# Nanobody design against a helix-turn-helix protein from Akkermansia glycaniphila

Target, a helix-turn-helix protein from Akkermansia glycaniphila: MEQKRIGLNIIGENLRRIRKSKKWTQTALIAHCQIMGWQLSRESLAKVETGLRRVNDAEVCLFAKVLRCPIDALMEGADEFLLAVARHGPDVS

Starting nanobody, numbered sequentially along its chain: QVQLQESGGGLVQAGGSLRLSCAVSGITSSNYNMYWYRQAPGKQRELVAIIEPSGSTDYADSAKGRFTISRDNTKNTVYLQMDNLKPEDTAVYYCNADVSDTLYWGQGTQVTVSS

Computed backbone of the complex, before any changes:
Amino acid sequence: MEQKRIGLNIIGENLRRIRKSKKWTQTALIAHCQIMGWQLSRESLAKVETGLRRVNDAEVCLFAKVLRCPIDALMEGADEFLLAVARHGPDVS
Amino acid sequence: QVQLQESGGGLVQAGGSLRLSCAVSGITSSNYNMYWYRQAPGKQRELVAIIEPSGSTDYADSAKGRFTISRDNTKNTVYLQMDNLKPEDTAVYYCNADVSDTLYWGQGTQVTVSS
Repeated sequence: MEQKRIGLNIIGENLRRIRKSKKWTQTALIAHCQIMGWQLSRESLAKVETGLRRVNDAEVCLFAKVLRCPIDALMEGADEFLLAVARHGPDVS
Repeated sequence: QVQLQESGGGLVQAGGSLRLSCAVSGITSSNYNMYWYRQAPGKQRELVAIIEPSGSTDYADSAKGRFTISRDNTKNTVYLQMDNLKPEDTAVYYCNADVSDTLYWGQGTQVTVSS
């Protein structure tokens, strides 16, 4: 039974797609975060990519810098669920 | 079994140069990221440089303009050229490889920069 969960961020699927297009493992992305001074754990990254963790505006900018992509690439296709993520209702229990 | 072995460390005066090498054995592919880390006494280990299979690189601010990471995929070896060395560069330098999300570490090579 697949639960209908509203994700906690709008960038996770695009982040994973862009990371994979560079042939980076999650560990590789984390190393690039570390070198710029951002101590993001692989566990946190996994949660971001699967929508299980919120992402703030500074983190979106940092991901774009790490991946050397425009911020718009991380936002691609997100319009359909902006309201759901921004004003997330009660979790399904 | 993947193994990493660093070499090229030593004692050098400030302003000098050293070239570190890290040979990777136990894997024939070169399709993985390679890293240099360093750890000074009493400090946390810090990432210094990254090189991707494509040759694309990135550097910590403390290393930019002075350190150059490179790789020779035919020898499965990564290098760190360190120029204009400073006493604060004194540390044990470790190479590290990310092979399919598994991290492999060398045993480290000491770099000591005297003033």

None of these binders was made or tested, and all structures and effects on binding are predictions.

## The CDR loops and the target helix

Design 1 changed the starting nanobody, which served as the reference, by D58E, Y59H and D98S. The predicted result was impaired binding. In the reference, D58 lay against the target's I35, Y59 grazed it, and CDR3's D98 hydrogen-bonded to the target's T25 and touched T27. The variant could not be placed reliably. A shorter, uncharged serine might have lost the bond to T25, but the three mutations could not be judged separately.

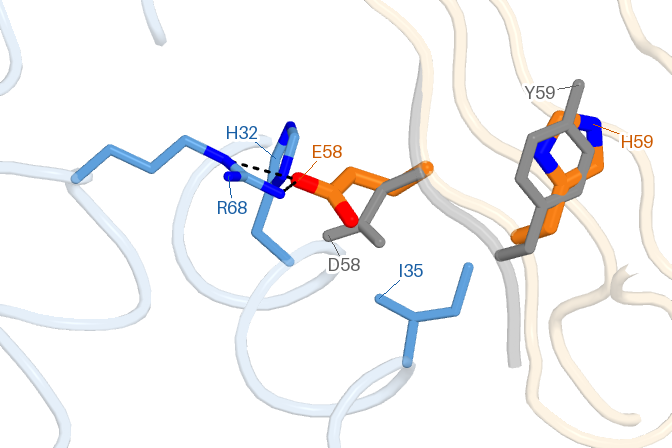
D58E and Y59H near the target's H32, I35 and R68, with old side chains in gray, new ones in orange and target residues in blue. Throughout, dashed lines are the polar contacts of just the one model drawn; the text goes by what most predictions agree on, which may be fewer bonds.

When Y35S, I50A and L103Y were modeled as design 2, the complex was destabilized. The binder's Y35 had rested on the target's A31, I50 on A31, H32 and I35, and L103 on T27. No dependable pose emerged. Shrinking two side chains probably uncovered a largely nonpolar helix face, although the bulkier tyrosine at 103 may also have contributed.

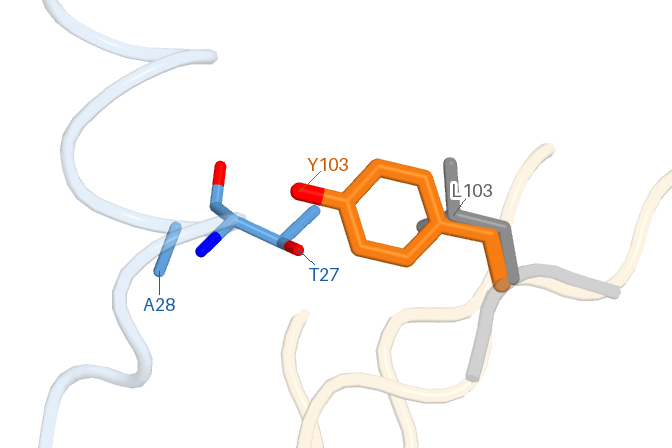
L103Y, laid onto the earlier design's pose, with the target's T27 and A28.

After E52Y, in design 3, the predicted affinity was lower. The glutamate in CDR2 had leaned on the target's W24 and hydrogen-bonded to it. Tyrosine can pair well with tryptophan, but here the binding geometry became uncertain, perhaps because the site could not accommodate a large, rigid ring.

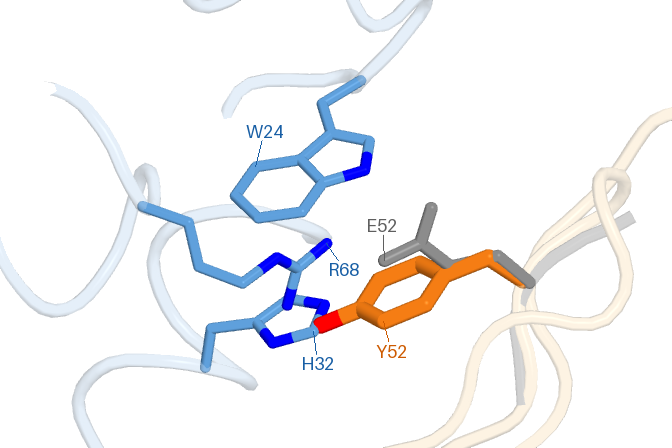
E52Y, laid onto the earlier design's pose, with the target's W24, H32 and R68.

Design 4 introduced Y35W, D98T and S100T, and weaker binding was predicted. The binder's Y35 had covered the target's A31, D98 had bonded to T25, and S100 had only brushed T25. With no reliable pose, the cause stayed open: tryptophan may have crowded the helix, or threonine may have been a poor substitute for the carboxylate at 98.

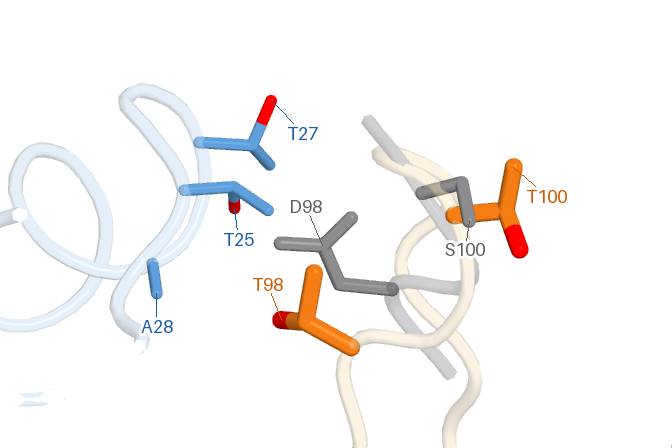
D98T and S100T with the target's T25, T27 and A28.

When S56T was modeled as design 5, the stability of the complex was essentially unaffected. This CDR2 serine had no persistent contact with the target, so an added methyl group presumably had little to gain or disturb. The variant's pose was uncertain, however, and the reference was kept.

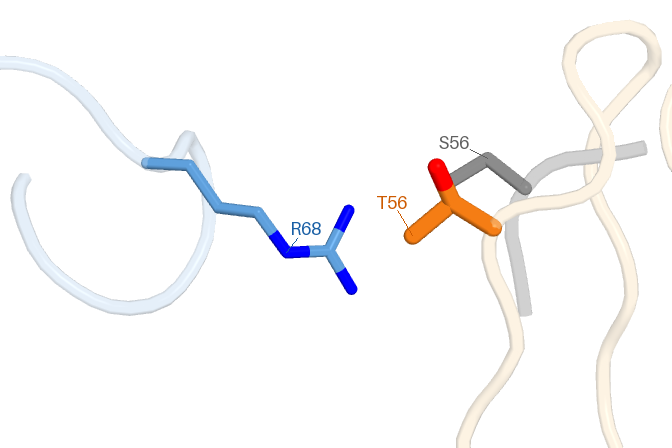
S56T with the target's R68.

After L103F, in design 6, the computed affinity fell. The CDR3 leucine had sat against the target's T27, whereas the phenylalanine variant found no trustworthy placement. Both side chains are hydrophobic, which suggested that size and shape mattered at this position.

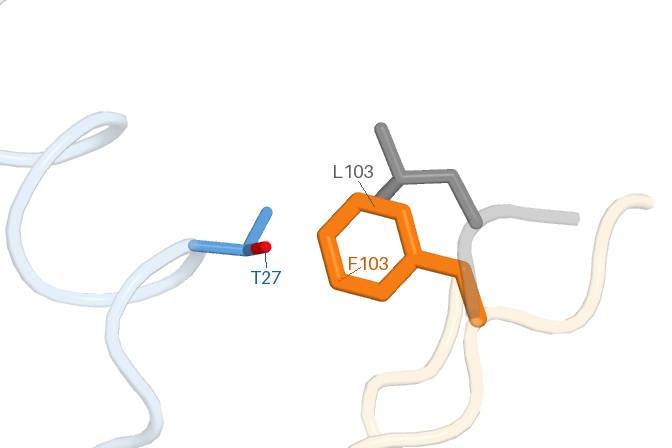
L103F with the target's T27.

## CDR2 and the edge of the interface

Design 7 carried P53S, and the prediction was a large enhancement of binding. Neither proline nor serine at this CDR2 position held a steady contact with the target. Elsewhere, the binder's Y35 gained contact with the target's T27 and a hydrogen bond to the backbone of A28, and D101 gained one to the backbone of Q26, while D58 left I35. Proline restricts the backbone, so its removal may have let the loop relax and the nanobody seat differently. Design 7 became the reference.

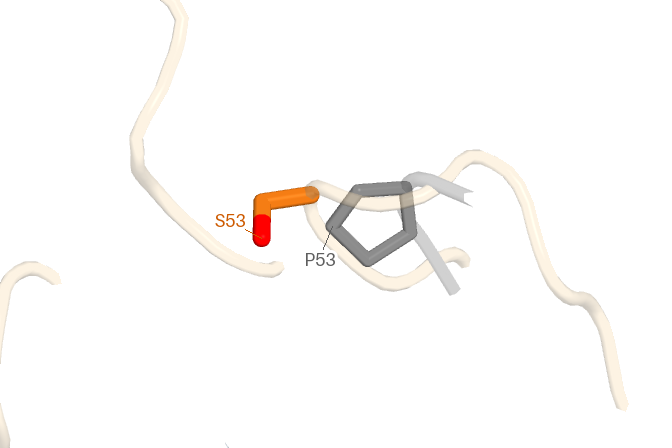
P53S, with no target residue close enough to be drawn.

When D58A, Y59I and S100D were modeled as design 8, the complex was stabilized. In the reference, the binder's D58 now touched and hydrogen-bonded to the target's H32, which alanine merely skimmed. Positions 59 and 100 kept their marginal contacts with the target's I35 and T25, respectively. The contacts did not explain the gain, although the bond to H32 was evidently dispensable. All three mutations passed into the new reference.

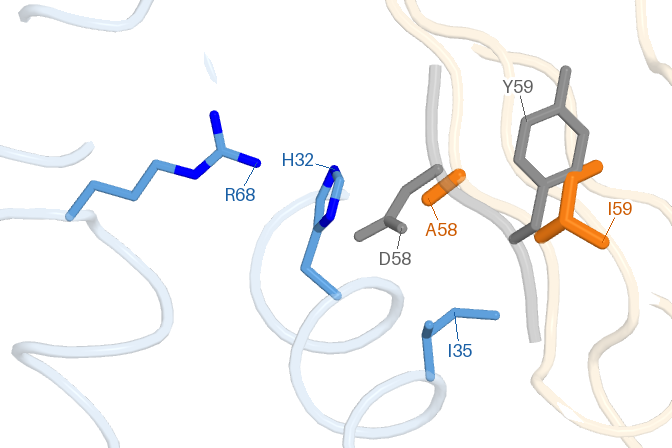
D58A and Y59I with the target's H32, I35 and R68.

## CDR3 and the start of the helix

After I59V, D98N and D101A, in design 9, the predicted affinity was lower. The binder's D101 had hydrogen-bonded to the backbone of the target's Q26 and T27 and to the T27 side chain, and had formed a salt bridge with R42. Alanine lost these interactions and instead met the target's K23, with a bond between their backbones. N98 still bonded to T25 but also reached the K23 backbone, while V59 stayed peripheral.

The rest of the interface shifted too. The binder's Y35 lost its bond to the target's A28, and E52 exchanged its bond to W24 for a salt bridge with R68. The new contacts apparently did not compensate for the D101 network, although no mutation was isolated here.

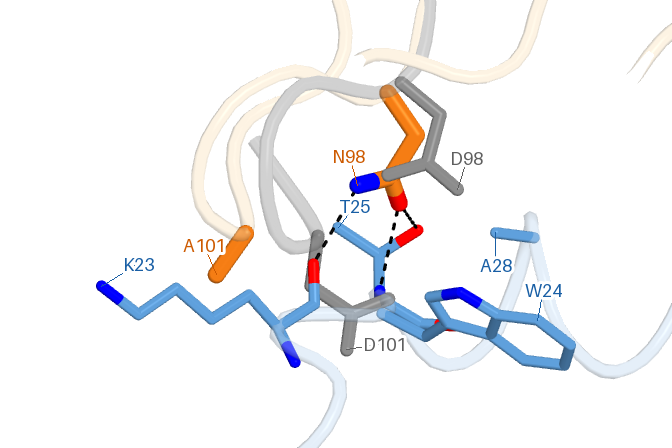
D101A and D98N, with the old binder laid onto the new pose, near the target's K23, W24, T25 and A28.

Design 10 made the single change D101R, and a large impairment of binding was predicted. No credible pose remained. The aspartate had been well matched to its site, since backbone NH groups at the start of a helix welcome a negative charge, as does the target's nearby R42. Arginine probably forfeited those bonds and brought like charges together.

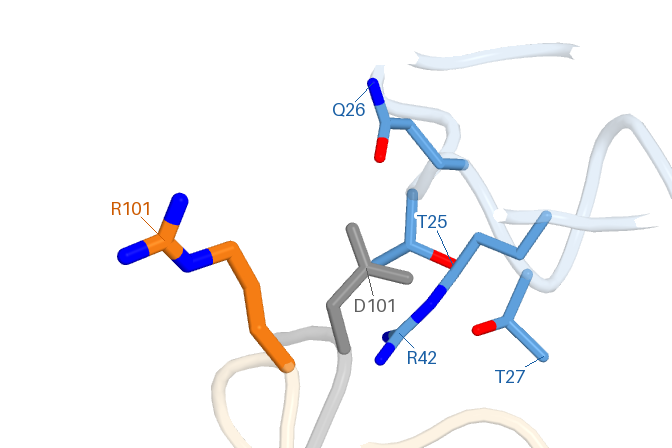
D101R, laid onto the earlier design's pose, with the target's T25, Q26, T27 and R42.

## The side chains along the helix face

When Y35H, A58V and L103T were modeled as design 11, the complex was strongly destabilized. The binder's Y35 had spanned the target's T27 and A31 while bonding to the A28 backbone, L103 had adjoined T27, and A58 had scarcely reached H32. The variant's placement was unresolved. Histidine and threonine may have offered too little reach and nonpolar surface, though valine could not be ruled out as a cause.

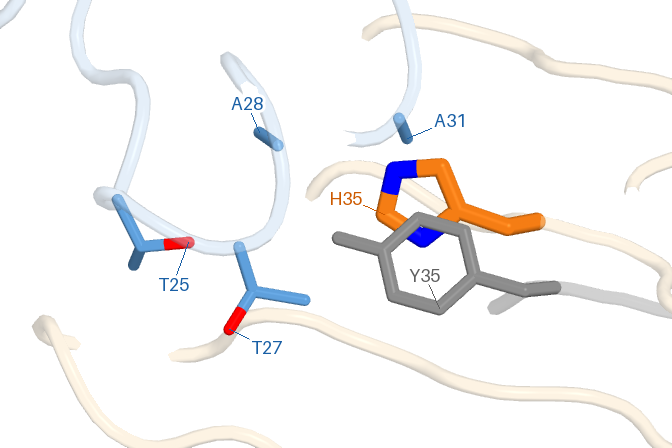
Y35H with the target's T25, T27, A28 and A31.

After L103H alone, in design 12, the expected affinity was much lower. Leucine's contact with the target's T27 gave way to an uncertain pose. Together with L103F, this suggested that a flat ring, whether polar or nonpolar, fitted here less well than a branched aliphatic chain.

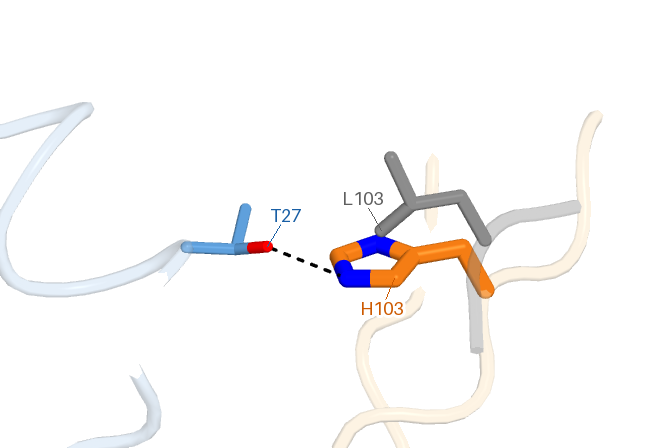
L103H with the target's T27.

Design 13 combined Y35Q, I50N and D98S, and binding was predicted to be severely impaired. The binder's Y35 and I50 had together covered the target's helix from T27 to I35, while D98 held T25. The variant had no well-defined pose. Amides are costly to bury without hydrogen-bond partners and may have suited this face poorly, but their effect was entangled with the loss of the aspartate.

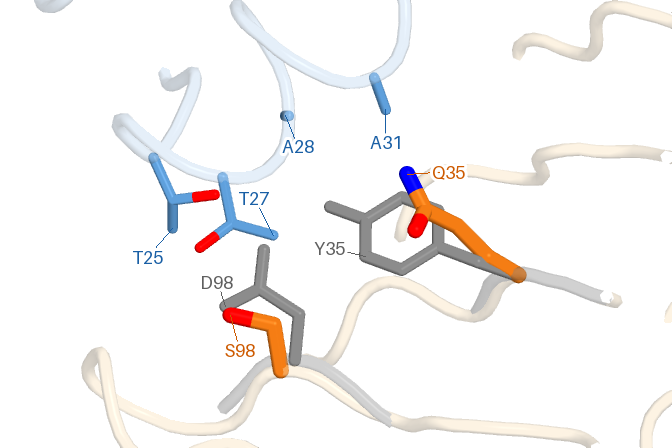
Y35Q and D98S, laid onto the earlier design's pose, with the target's T25, T27, A28 and A31.

## The rim around the target's W24

When S30N, E52T and T102I were modeled as design 14, the complex gained stability. The binder's E52 had hydrogen-bonded to the target's W24 and H32, whereas threonine made only glancing contact with them. Positions 30 and 102 had no lasting target contact before or after, and the binder's Y35 gained packing against the target's A28. A compact residue at 52 may have allowed closer seating, but the credit belonged to the set. Design 14 became the reference.

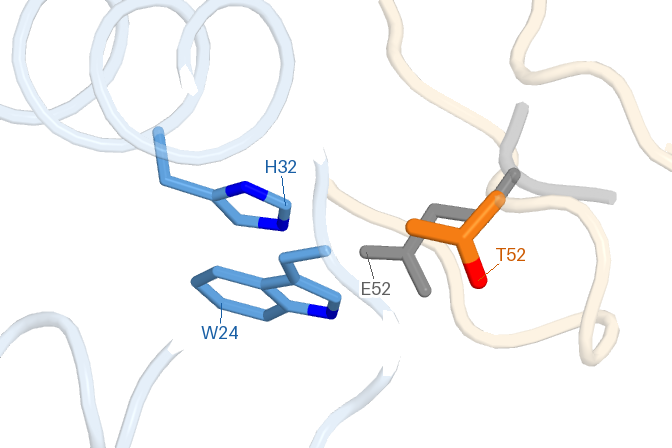
E52T with the target's W24 and H32.

After N33Y, T52E and I59Y, in design 15, the predicted affinity was far lower. CDR1's N33 had hydrogen-bonded to the target's T25; tyrosine instead bonded to the K23 backbone and lay across W24, T25 and A28. The restored E52 regained its bonds to the target's W24 and H32, and Y59 only grazed I35. Meanwhile, the binder's Y35 lost its packing against A28. The added contacts may have come at the expense of the central fit, though any of the mutations could have been responsible.

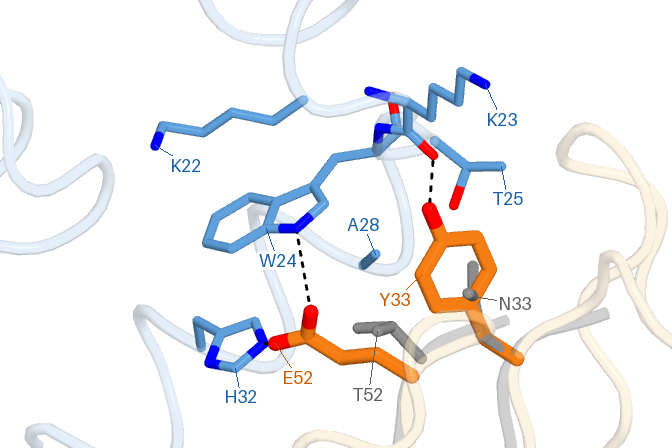
N33Y and T52E with the target's K22, K23, W24, T25, A28 and H32.

## The polar contacts around the target's T25 and T27

Design 16 introduced N33V, Y35N and D98S, with a large predicted loss of binding. The binder's N33 and D98 had both bonded to the target's T25, and Y35 had covered T27, A28 and A31. The model could not settle on a pose. Valine has no polar side-chain group, and asparagine and serine are smaller than the residues they replaced, so several neighboring interactions probably weakened together.

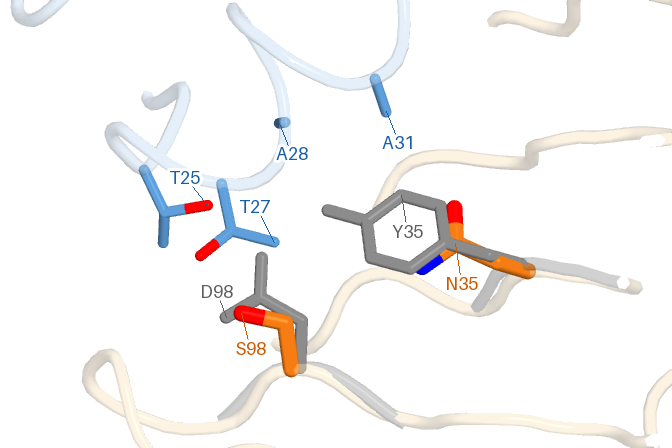
Y35N and D98S, laid onto the earlier design's pose, with the target's T25, T27, A28 and A31.

When I50N, D98N and D101I were modeled as design 17, the complex was greatly destabilized and its geometry became uncertain. Both CDR3 carboxylates, which had engaged the target's T25, Q26, T27 and R42, were gone, and a polar residue replaced the isoleucine that had faced A31, H32 and I35. The result agreed with the other variants at 101, although it did not isolate that position.

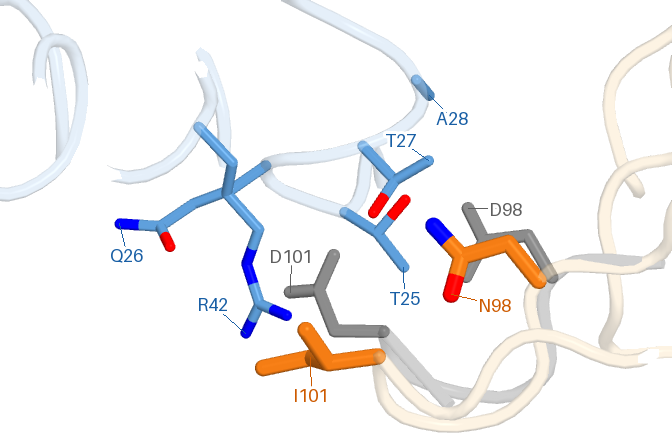
D101I and D98N, laid onto the earlier design's pose, with the target's T25, Q26, T27, A28 and R42.

After I59K, D98Y and L103Y, in design 18, the computed affinity dropped sharply. The binder's I59 had been marginal to the target's I35, whereas D98 had bonded to T25 and, like L103, touched T27. No convincing pose was found. The tyrosines may have crowded the space around T27, and the lysine's contribution was unknown.

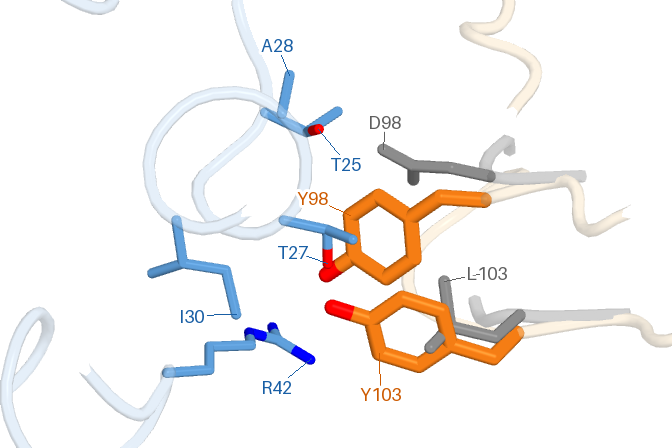
D98Y and L103Y, laid onto the earlier design's pose, with the target's T25, T27, A28, I30 and R42.

## What the target wants from a binder

Design 14 was the best overall, with a confidently modeled interface and far stronger predicted binding than the starting nanobody. It carried S30N, E52T, P53S, D58A, Y59I, S100D and T102I.

Its sequence: QVQLQESGGGLVQAGGSLRLSCAVSGITSNNYNMYWYRQAPGKQRELVAIITSSGSTAIADSAKGRFTISRDNTKNTVYLQMDNLKPEDTAVYYCNADVDDILYWGQGTQVTVSS

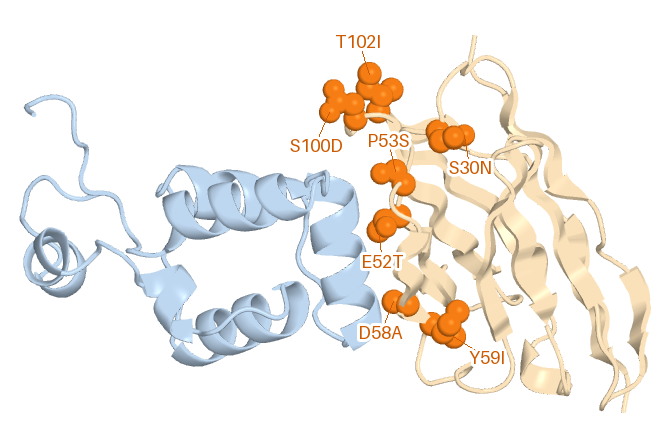
The whole complex of design 14, with the target in pale blue, the binder in pale orange and side chains that differ from the start as orange spheres.

The predictions favored a polar anchor at the start of the target's helix. The binder's D101 supplied a carboxylate for the Q26 and T27 backbone and for R42, while D98 and N33 hydrogen-bonded to T25. Along the helix, they favored nonpolar cover: the binder's Y35 over the target's T27, A28 and A31, with a bond to the A28 backbone; I50 and framework L47 over A31 and I35; and L103 beside T27. Evidence was most direct for D101 and L103, since positions 33, 35, 50 and 98 changed only in combinations and L47 was never varied.

The predicted gains came from mutations around this core, most clearly serine in place of proline at binder position 53. Small residues at 52 and 58 belonged to improved designs even though they gave up hydrogen bonds. The predictions argued against a positive charge at 101, rings at 103 or tyrosine at 52, and against adding contacts at the rim at the cost of the fit along the helix.